How can a binder cover a patch of greasy helical side chains while also satisfying the polar groups among them, which lose their water when buried? That is the problem at this site on an Aspergillus coenzyme Q-binding protein COQ10 START domain-containing protein.

Target sequence: MDGTTMEQPATPTIQPGDAVLQLQSSVLIDAPIAAVWNALTDTSTWAKWNQFVPRVTMRAQQPDSPSLPSVSSDQQQQQQQPLSPVLRQGSHATFHVRMNAASPGPQREATVHLTVTECSPPDLLATTTTTTNPRARIVWVNDAPAQGFLMSSLLTAERVHELSVVDVAVGGEGEGGKVKQMTRVRNWENQTGYLAYVVRWMYGRVLREDFEIWVQGLKEYVELV

Starting nanobody (VHH): QVQLVESGGGSVQAGGSLRLSCVASGDVSKIILIGWFRQAPGKEREGVAALLKVLGKTYYADSVKGRFTVSLDNAKNTVYLQMNSLKPEDTALYYCAALTGLPGPYVSDENFDYWGQGTQVTVSA

A model of the two together, with the target as the first chain:
């Protein structure tokens, strides 16, 4: 083991031993976890850093306020609000994917229909009251209704991002080395189903490169701002 | 560069059988998956069965499982849909469709890129 490879973790319904295709990448980012989280979940930023998925179409989201049909609201004016580009639990999105993200020039983008099933932003108040470093997690899976019956029966895909704050020793002044807080991003996907064998055979190497491009683009973007 | 031609539709009484054929021509070696779809009047098109050609695996919608069987004759480039124990709700225009490439890491039913003209199946009560 080269020390930079992590064991493939489970995704919500797919254990590593059952996955046909396993993809992962990770990166250490010199930025606060909230800044990394905001760039990751705000898809309006993705055109600036995400060469793999530069464009997202938000198809549906849960309402911001469940009280919109409430008669107790003084503001009965119902306006259709535009969908937010920020991913949150219950978002239904279409990713426009450049399958060979490393290749220069225009490509036809593939469409991938997803839904966000877990979204746990970082709890920054926990860092002020404990020694436990904050964590964050977002999970999206194939959007089976949007995929259609046949394809959703042939392929299941689950993608996880976990963010954590890591204390890193750095050179410095004072009483020994100082500790700098950095953000670790772990990004992984498990696929299962008969069609996942075909995806693995045709795109496995390219997708591993694309997963690296994803986390490196995120790092470069957030570290510049 | 794939063409698909269905045949074998017709009228049958409930409980009867029909066999549909889908003859593929052109760049048939590029076919990854053959799907069977149907569309009843006033309803959306739905997938009923599939053959993942590269693995020789078949898949069926619950509504047809145990009654329909997909098979392949490689020598004739023909996929068959054997339909047994037919019910009036099986009445529809039946299409075969081919997926010849994976446009992305996930695909959807809308990504089938070649479609036949359809063959009508009518099941009388």
């Amino acid at each position: 083991m080269d020390g930079t490879t992590m064991e493939q973790p489970a995704t919500p319904t797919i254990q590593p031993g059952d996955a046909v295709l396993q993809l992962q990448s990770s990166v250490l980012i010199d930025a606060p976890i909230a800044a990394v989280w905001n760039a990751l979940t705000d898809t309006s930023t993705w055109a600036k850093w995400n060469q793999f998925v530069p464009r997202v179409t938000m198809r549906a989201q849960q309402p911001d306020s469940p009280s919109l049909p409430s008669v107790s609201s003084d503001q009965q004016q119902q306006q259709q609000q535009p969908l937010s580009p920020v991913l949150r639990q219950g978002s239904h999105a279409t990713f426009h994917v450049r399958m060979n993200a490393a290749s220069p020039g225009p490509q036809r983008e593939a469409t991938v229909h997803l839904t966000v099933t877990e979204c746990s932003p970082p709890d920054l108040l926990a860092t002020t009251t404990t020694t436990t470093n904050p964590r964050a997690r977002i999970v999206w899976v194939n959007d089976a209704p949007a995929q259609g019956f046949l394809m959703s029966s042939l392929l299941t895909a689950e993608r996880v991002h976990e963010l954590s704050v890591v204390d890193v020793a750095v050179g410095g002044e004072g009483e020994g080395g100082k500790v700098k807080q950095m953000t670790r991003v772990r990004n992984w996907e498990n696929q299962t189903g008969y069609l996942a064998y075909v995806v693995r055979w045709m795109y496995g190497r390219v997708l591993r490169e694309d997963f690296e491009i994803w986390v490196q683009g995120l790092k470069e973007y957030v570290e510049l701002v | 560069q794939v063409q698909l031609v269905e045949s074998g539709g017709g009228s049958v009484q409930a409980g009867g059988s029909l066999r549909l054929s889908c003859v593929a021509s052109g760049d048939v070696s590029k076919i990854i998956l053959i799907g069977w779809f149907r569309q009843a009047p006033g309803k959306e098109r739905e997938g009923v069965a599939a053959l993942l050609k590269v693995l020789g695996k078949t898949y069926y919608a619950d509504s047809v499982k145990g009654r329909f069987t997909v098979s392949l004759d490689n020598a004739k480039n023909t996929v068959y849909l054997q339909m047994n124990s037919l019910k009036p709700e099986d009445t529809a225009l039946y299409y075969c469709a081919a997926l010849t490439g994976l446009p992305g890491p996930y695909v959807s039913d809308e990504n089938f890129d070649y479609w036949g003209q359809g063959t009508q199946v009518t099941v009388s009560a």

Numbering is sequential along each chain, with no antibody scheme. Structures and outcomes alike come from comparing computed models, and none is measured. Each variant is built on the best design so far, the incumbent, and judged against it.

## G104R

The binder's Gly104, in CDR3, only grazes target Met99 and Ala110. What does arginine do here?

The variant is predicted to bind far more weakly and is dropped. Arg104 rests on target Ala110 but lies near target Arg108. Charge repulsion probably contributes, and the loop may also need glycine's small size or flexibility.

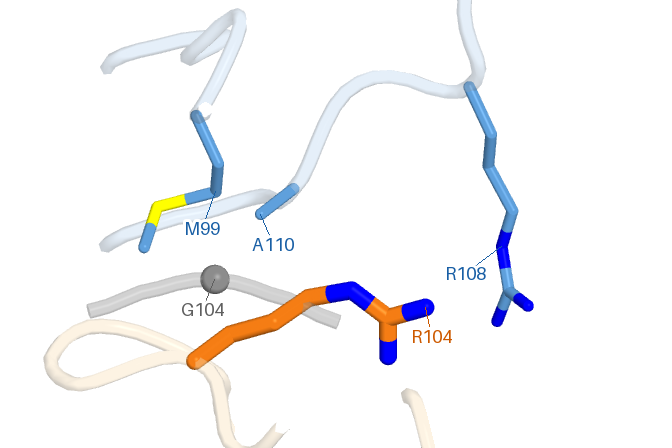
G104R, with the old residue gray, the new one orange, and target Met99, Arg108 and Ala110 blue. Only one of the repeated predictions is pictured each time, with dashes for its possible hydrogen bonds; only those that persist from model to model count as bonds in the text.

## A50I, Y59L and P105W

In CDR2, Ala50 touches target Leu150, while Tyr59 contacts target Leu154 and hydrogen-bonds to Ser153. CDR3's Pro105 meets target Met99, Val112 and Leu207. How do these swaps fare together?

By the model, binding is less likely, so the incumbent stays. Ile50 keeps its partner, Leu59 loses the hydrogen bond, and Trp105 shifts to target Gln191, Val199 and Leu207. The bulky ring may displace the loop, but no swap is tested alone.

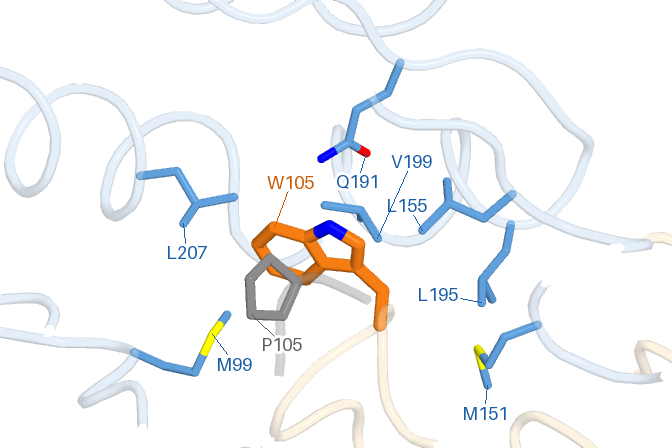
P105W with target Met99, Gln191, Val199 and Leu207.

## K57R, Y59L and F112W

CDR2's Lys57 lies against target Tyr194, and CDR3's Phe112 against target Met151. What if both change along with Tyr59, the partner of target Ser153 and Leu154?

Predicted binding is about the same, and nothing is kept. Arg57 retains target Tyr194, Trp112 adds target Leu150, and Leu59 again lacks the hydrogen bond. Binder Pro105 and Tyr106 lose some contacts, so gains and losses may cancel.

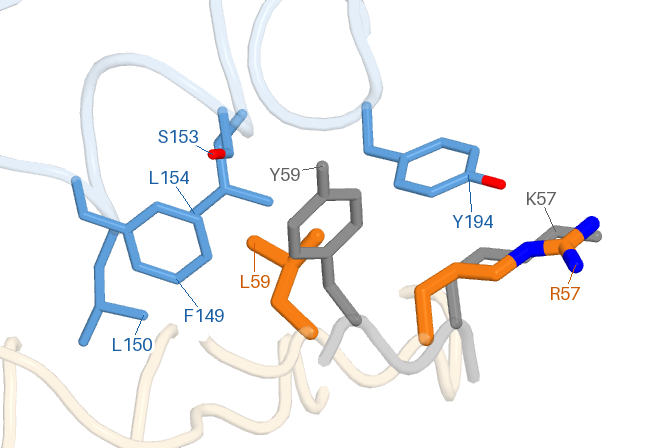
Y59L and K57R with target Ser153, Leu154 and Tyr194.

## I32T

CDR1's Ile32 brushes target Leu195, Val198 and Met202. Does a swap to threonine matter?

The variant is predicted to bind more weakly, and isoleucine stays. Thr32 has no lasting target contact, and CDR3's contacts shift. Isoleucine plausibly suits these nonpolar neighbors better and may help support that loop.

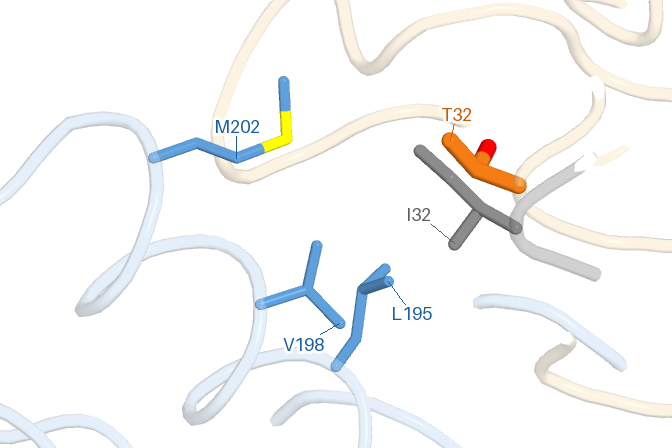
I32T with target Leu195, Val198 and Met202.

## G104A, S108T and F112I

Within CDR3, Gly104 skims target Met99 and Ala110, Ser108 touches target Gln147, and Phe112 meets target Met151. What follows when all three change?

The model makes this variant far less likely to bind, and it is discarded. Ala104 contacts target Ala110 and Thr108 adds target His113, but Ile112 has no stable partner. Losing the aromatic ring or the glycine could be responsible.

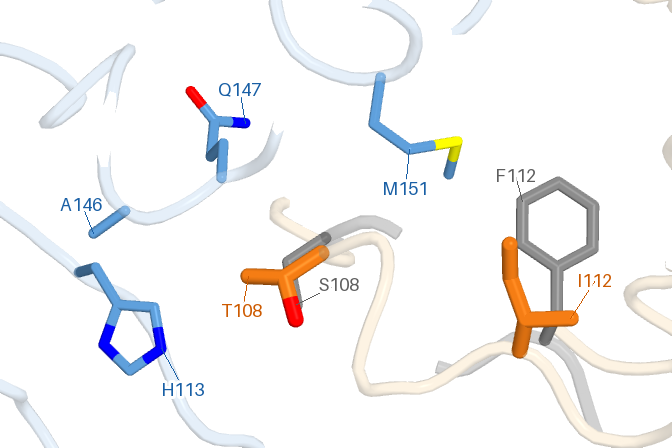
S108T and F112I with target His113, Gln147 and Met151.

## L55D

CDR2's Leu55 leans on target Tyr194 and Tyr197. How does aspartate compare?

Much weaker binding is predicted, so leucine remains. Asp55 makes no steady contact, and binder Leu52 loses target Leu195. A carboxylate probably prefers water to these aromatic rings.

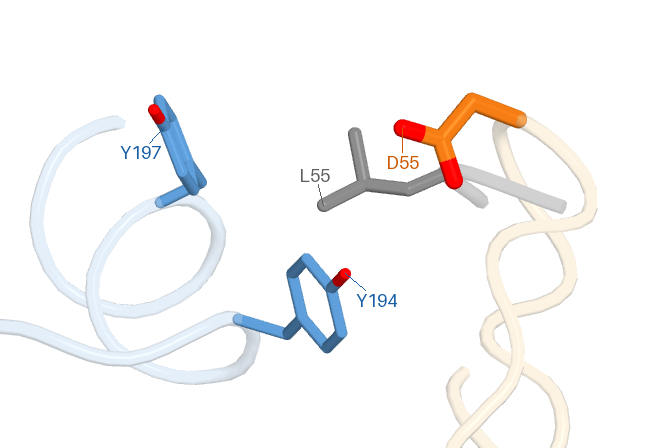
L55D with target Tyr194 and Tyr197.

## L55I, L102Y and V107L

Binder Leu55 touches those same tyrosines. CDR3's Leu102 nestles among target Val198, Val199, Met202 and Tyr203, while its Val107 contacts target Met151 and makes a backbone hydrogen bond to target Gln147. What do these swaps do?

The variant is far less likely to bind, by the model, and is set aside. Its placement on the target is too uncertain for contacts to explain why. Crowding by Tyr102 is only a guess.

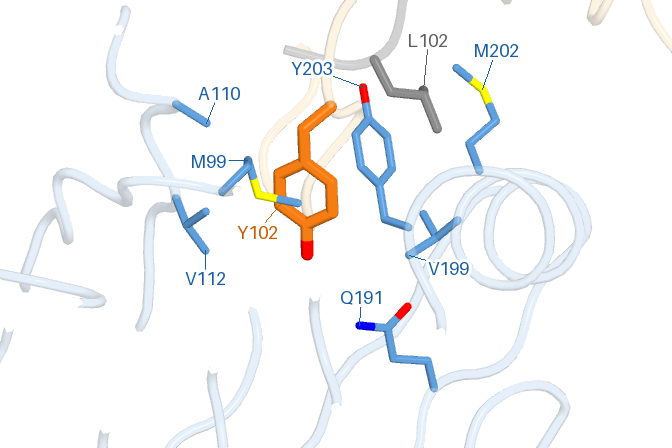
L102Y with target Val199, Met202 and Tyr203.

## K57R, V107P and D109N

Binder Lys57 touches target Tyr194, and binder Val107 meets target Gln147 and Met151. CDR3's Asp109 hydrogen-bonds to the target backbone at Gln147, Phe149, Leu150 and Met151. Where does this combination land?

It is predicted to bind more tightly and becomes the incumbent, carrying all three swaps forward. Arg57 keeps its partner, and Asn109 retains the bonds to target Gln147 and Met151. Pro107 preserves valine's contacts and adds target Leu195. Proline may also stiffen the loop in a useful shape, though this variant cannot assign the credit.

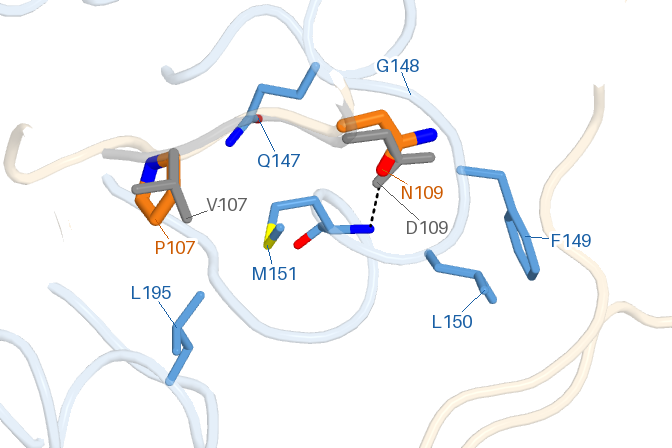
D109N and V107P with target Gln147, Phe149, Met151 and Leu195.

## Y106A

CDR3's Tyr106 contacts target Val112, Asn142 and Ala157 and hydrogen-bonds to target Glu189. What happens without its ring?

Predicted binding hardly changes, and the incumbent keeps tyrosine. Ala106 touches only target Val112, but binder Pro105 gains a backbone hydrogen bond to target Gln191, and binder Leu55 reaches target Trp201. These may compensate, or the ring may contribute less than its contacts suggest.

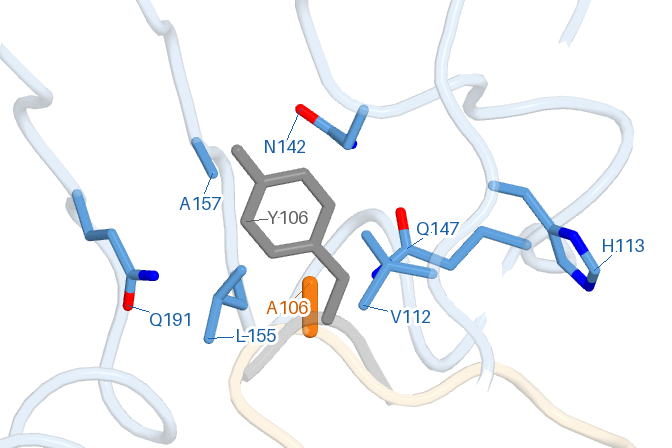
Y106A with target Val112, Asn142, Ala157 and Gln191.

## L52V

In the incumbent, CDR2's Leu52 sits against target Tyr194. What comes of shortening it?

Binding becomes more likely, by the model, and this variant takes over as incumbent. Val52 still touches target Tyr194, so the contacts do not explain the gain. A compact, less flexible side chain may simply fit more easily.

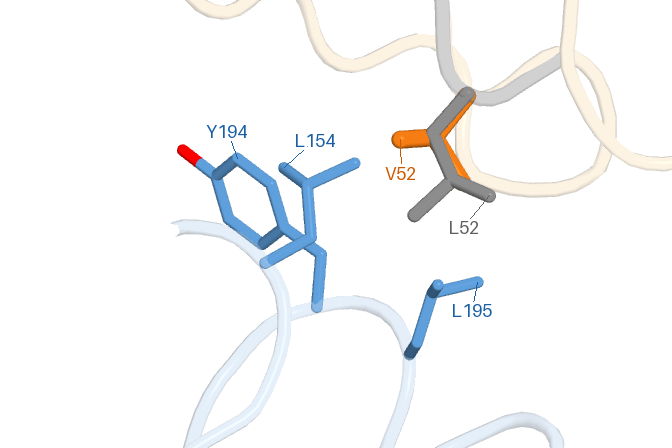
L52V with target Leu154, Tyr194 and Leu195.

## L33V

CDR1's Leu33 now only skirts target Leu154 and Leu195. How does the same shortening play out here?

The variant is predicted to bind about as tightly and is not adopted. Val33 grazes only target Leu195, suggesting that neither side chain contributes much directly.

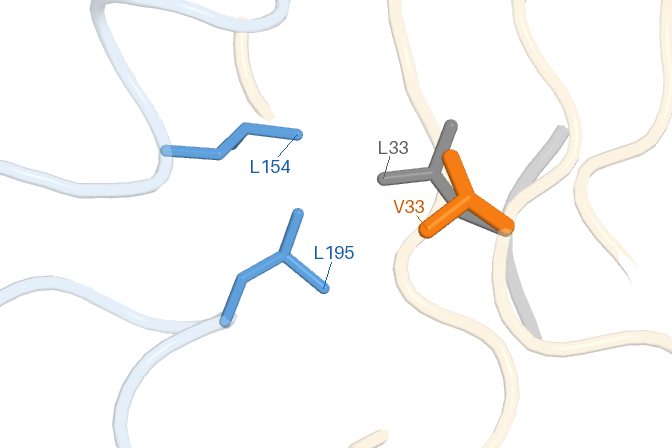
L33V with target Leu154 and Leu195.

## N109D

Binder Asn109 touches target Gly148 and currently hydrogen-bonds to the target backbone at Gln147, Phe149 and Met151. What does restoring aspartate do?

By the model, binding is about equally likely, so asparagine stays. Asp109 adds contact with target Leu150 and a bond to its backbone, to no evident benefit. D109N therefore seems an unlikely source of the earlier gain, leaving V107P, K57R or their combination.

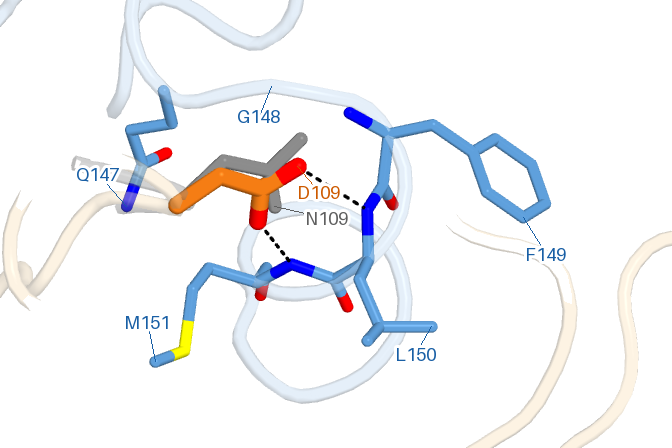
N109D with target Gln147 through Met151.

## L55I

Binder Leu55 still spans target Tyr194 and Tyr197. How does its isomer fare as a lone swap?

Predicted affinity holds level, and the incumbent stands. Ile55 loses target Tyr197 but keeps Tyr194, apparently preserving enough of the nonpolar contact that aspartate lacks. This points toward L102Y or V107L in the earlier combination, although the background has since changed.

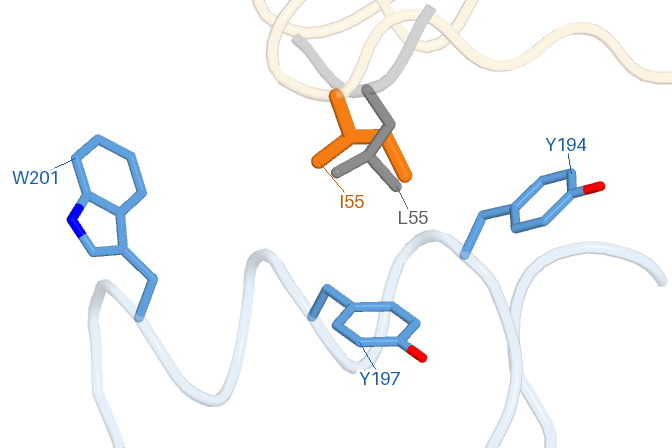
L55I with target Tyr194, Tyr197 and Trp201.

## T58R

CDR2's Thr58 has only glancing contact with target Tyr194. Does a long, charged side chain change anything?

The variant is about as likely to bind, by the model, and threonine is retained. Arg58 likewise just brushes that tyrosine, probably because this position lies at the interface's edge.

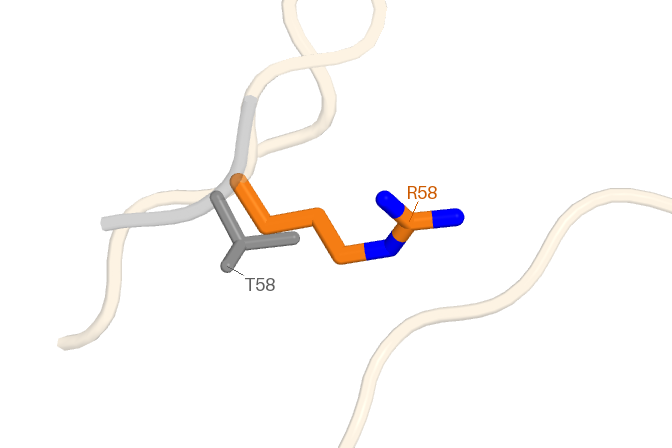
T58R, with no target residue near enough to draw.

## V52M

Binder Val52 rests against target Tyr194. What does the longer methionine bring?

Weaker binding is predicted, so valine stays. Met52 adds target Leu195, while binder Asn109 loses its bond to the backbone of target Phe149. Since valine also outperforms leucine, extra length here may disturb the fit.

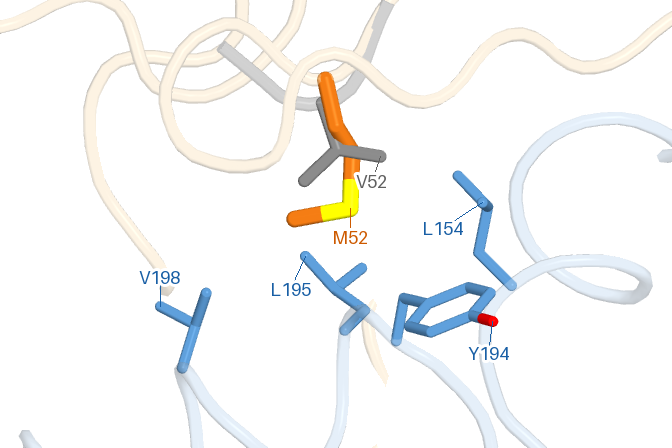
V52M with target Leu154, Tyr194, Leu195 and Val198.

## What this target wants

The overall best design carries L52V, K57R, V107P and D109N. It is predicted to bind far more tightly than the start, with a confidently modelled interface.

Final sequence: QVQLVESGGGSVQAGGSLRLSCVASGDVSKIILIGWFRQAPGKEREGVAALVKVLGRTYYADSVKGRFTVSLDNAKNTVYLQMNSLKPEDTALYYCAALTGLPGPYPSNENFDYWGQGTQVTVSA

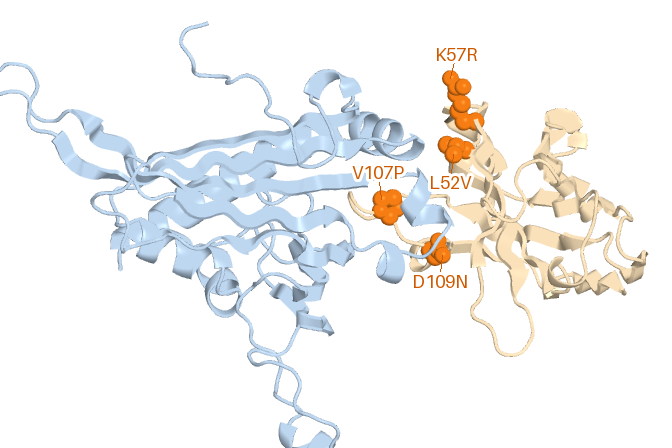
The final complex, with the target pale blue, the binder pale orange and the changed side chains as orange spheres.

The predictions favor nonpolar cover for the target's helices. From CDR3, Leu102 sits among target Val198, Val199, Met202 and Tyr203, while the binder's Pro107 and Phe112 meet target Met151, though none of the three is tested alone. Near target Tyr194, the binder does best with compact valine at 52 and leucine or isoleucine at 55. Beside target Val198, isoleucine is favored at 32.

The modelled polar anchors include hydrogen bonds from binder positions 107 and 109 to the target stretch from Gln147 to Met151, with asparagine or aspartate serving at 109. Binder positions 33, 58 and 106 tolerate the swaps tried.

The predictions also favor keeping the binder's Gly104, and especially avoiding arginine there, near target Arg108. They discourage aspartate at 55, threonine at 32 and methionine at 52. Large aromatics at 102 and 105 are suspect too, but only on the evidence of combined swaps.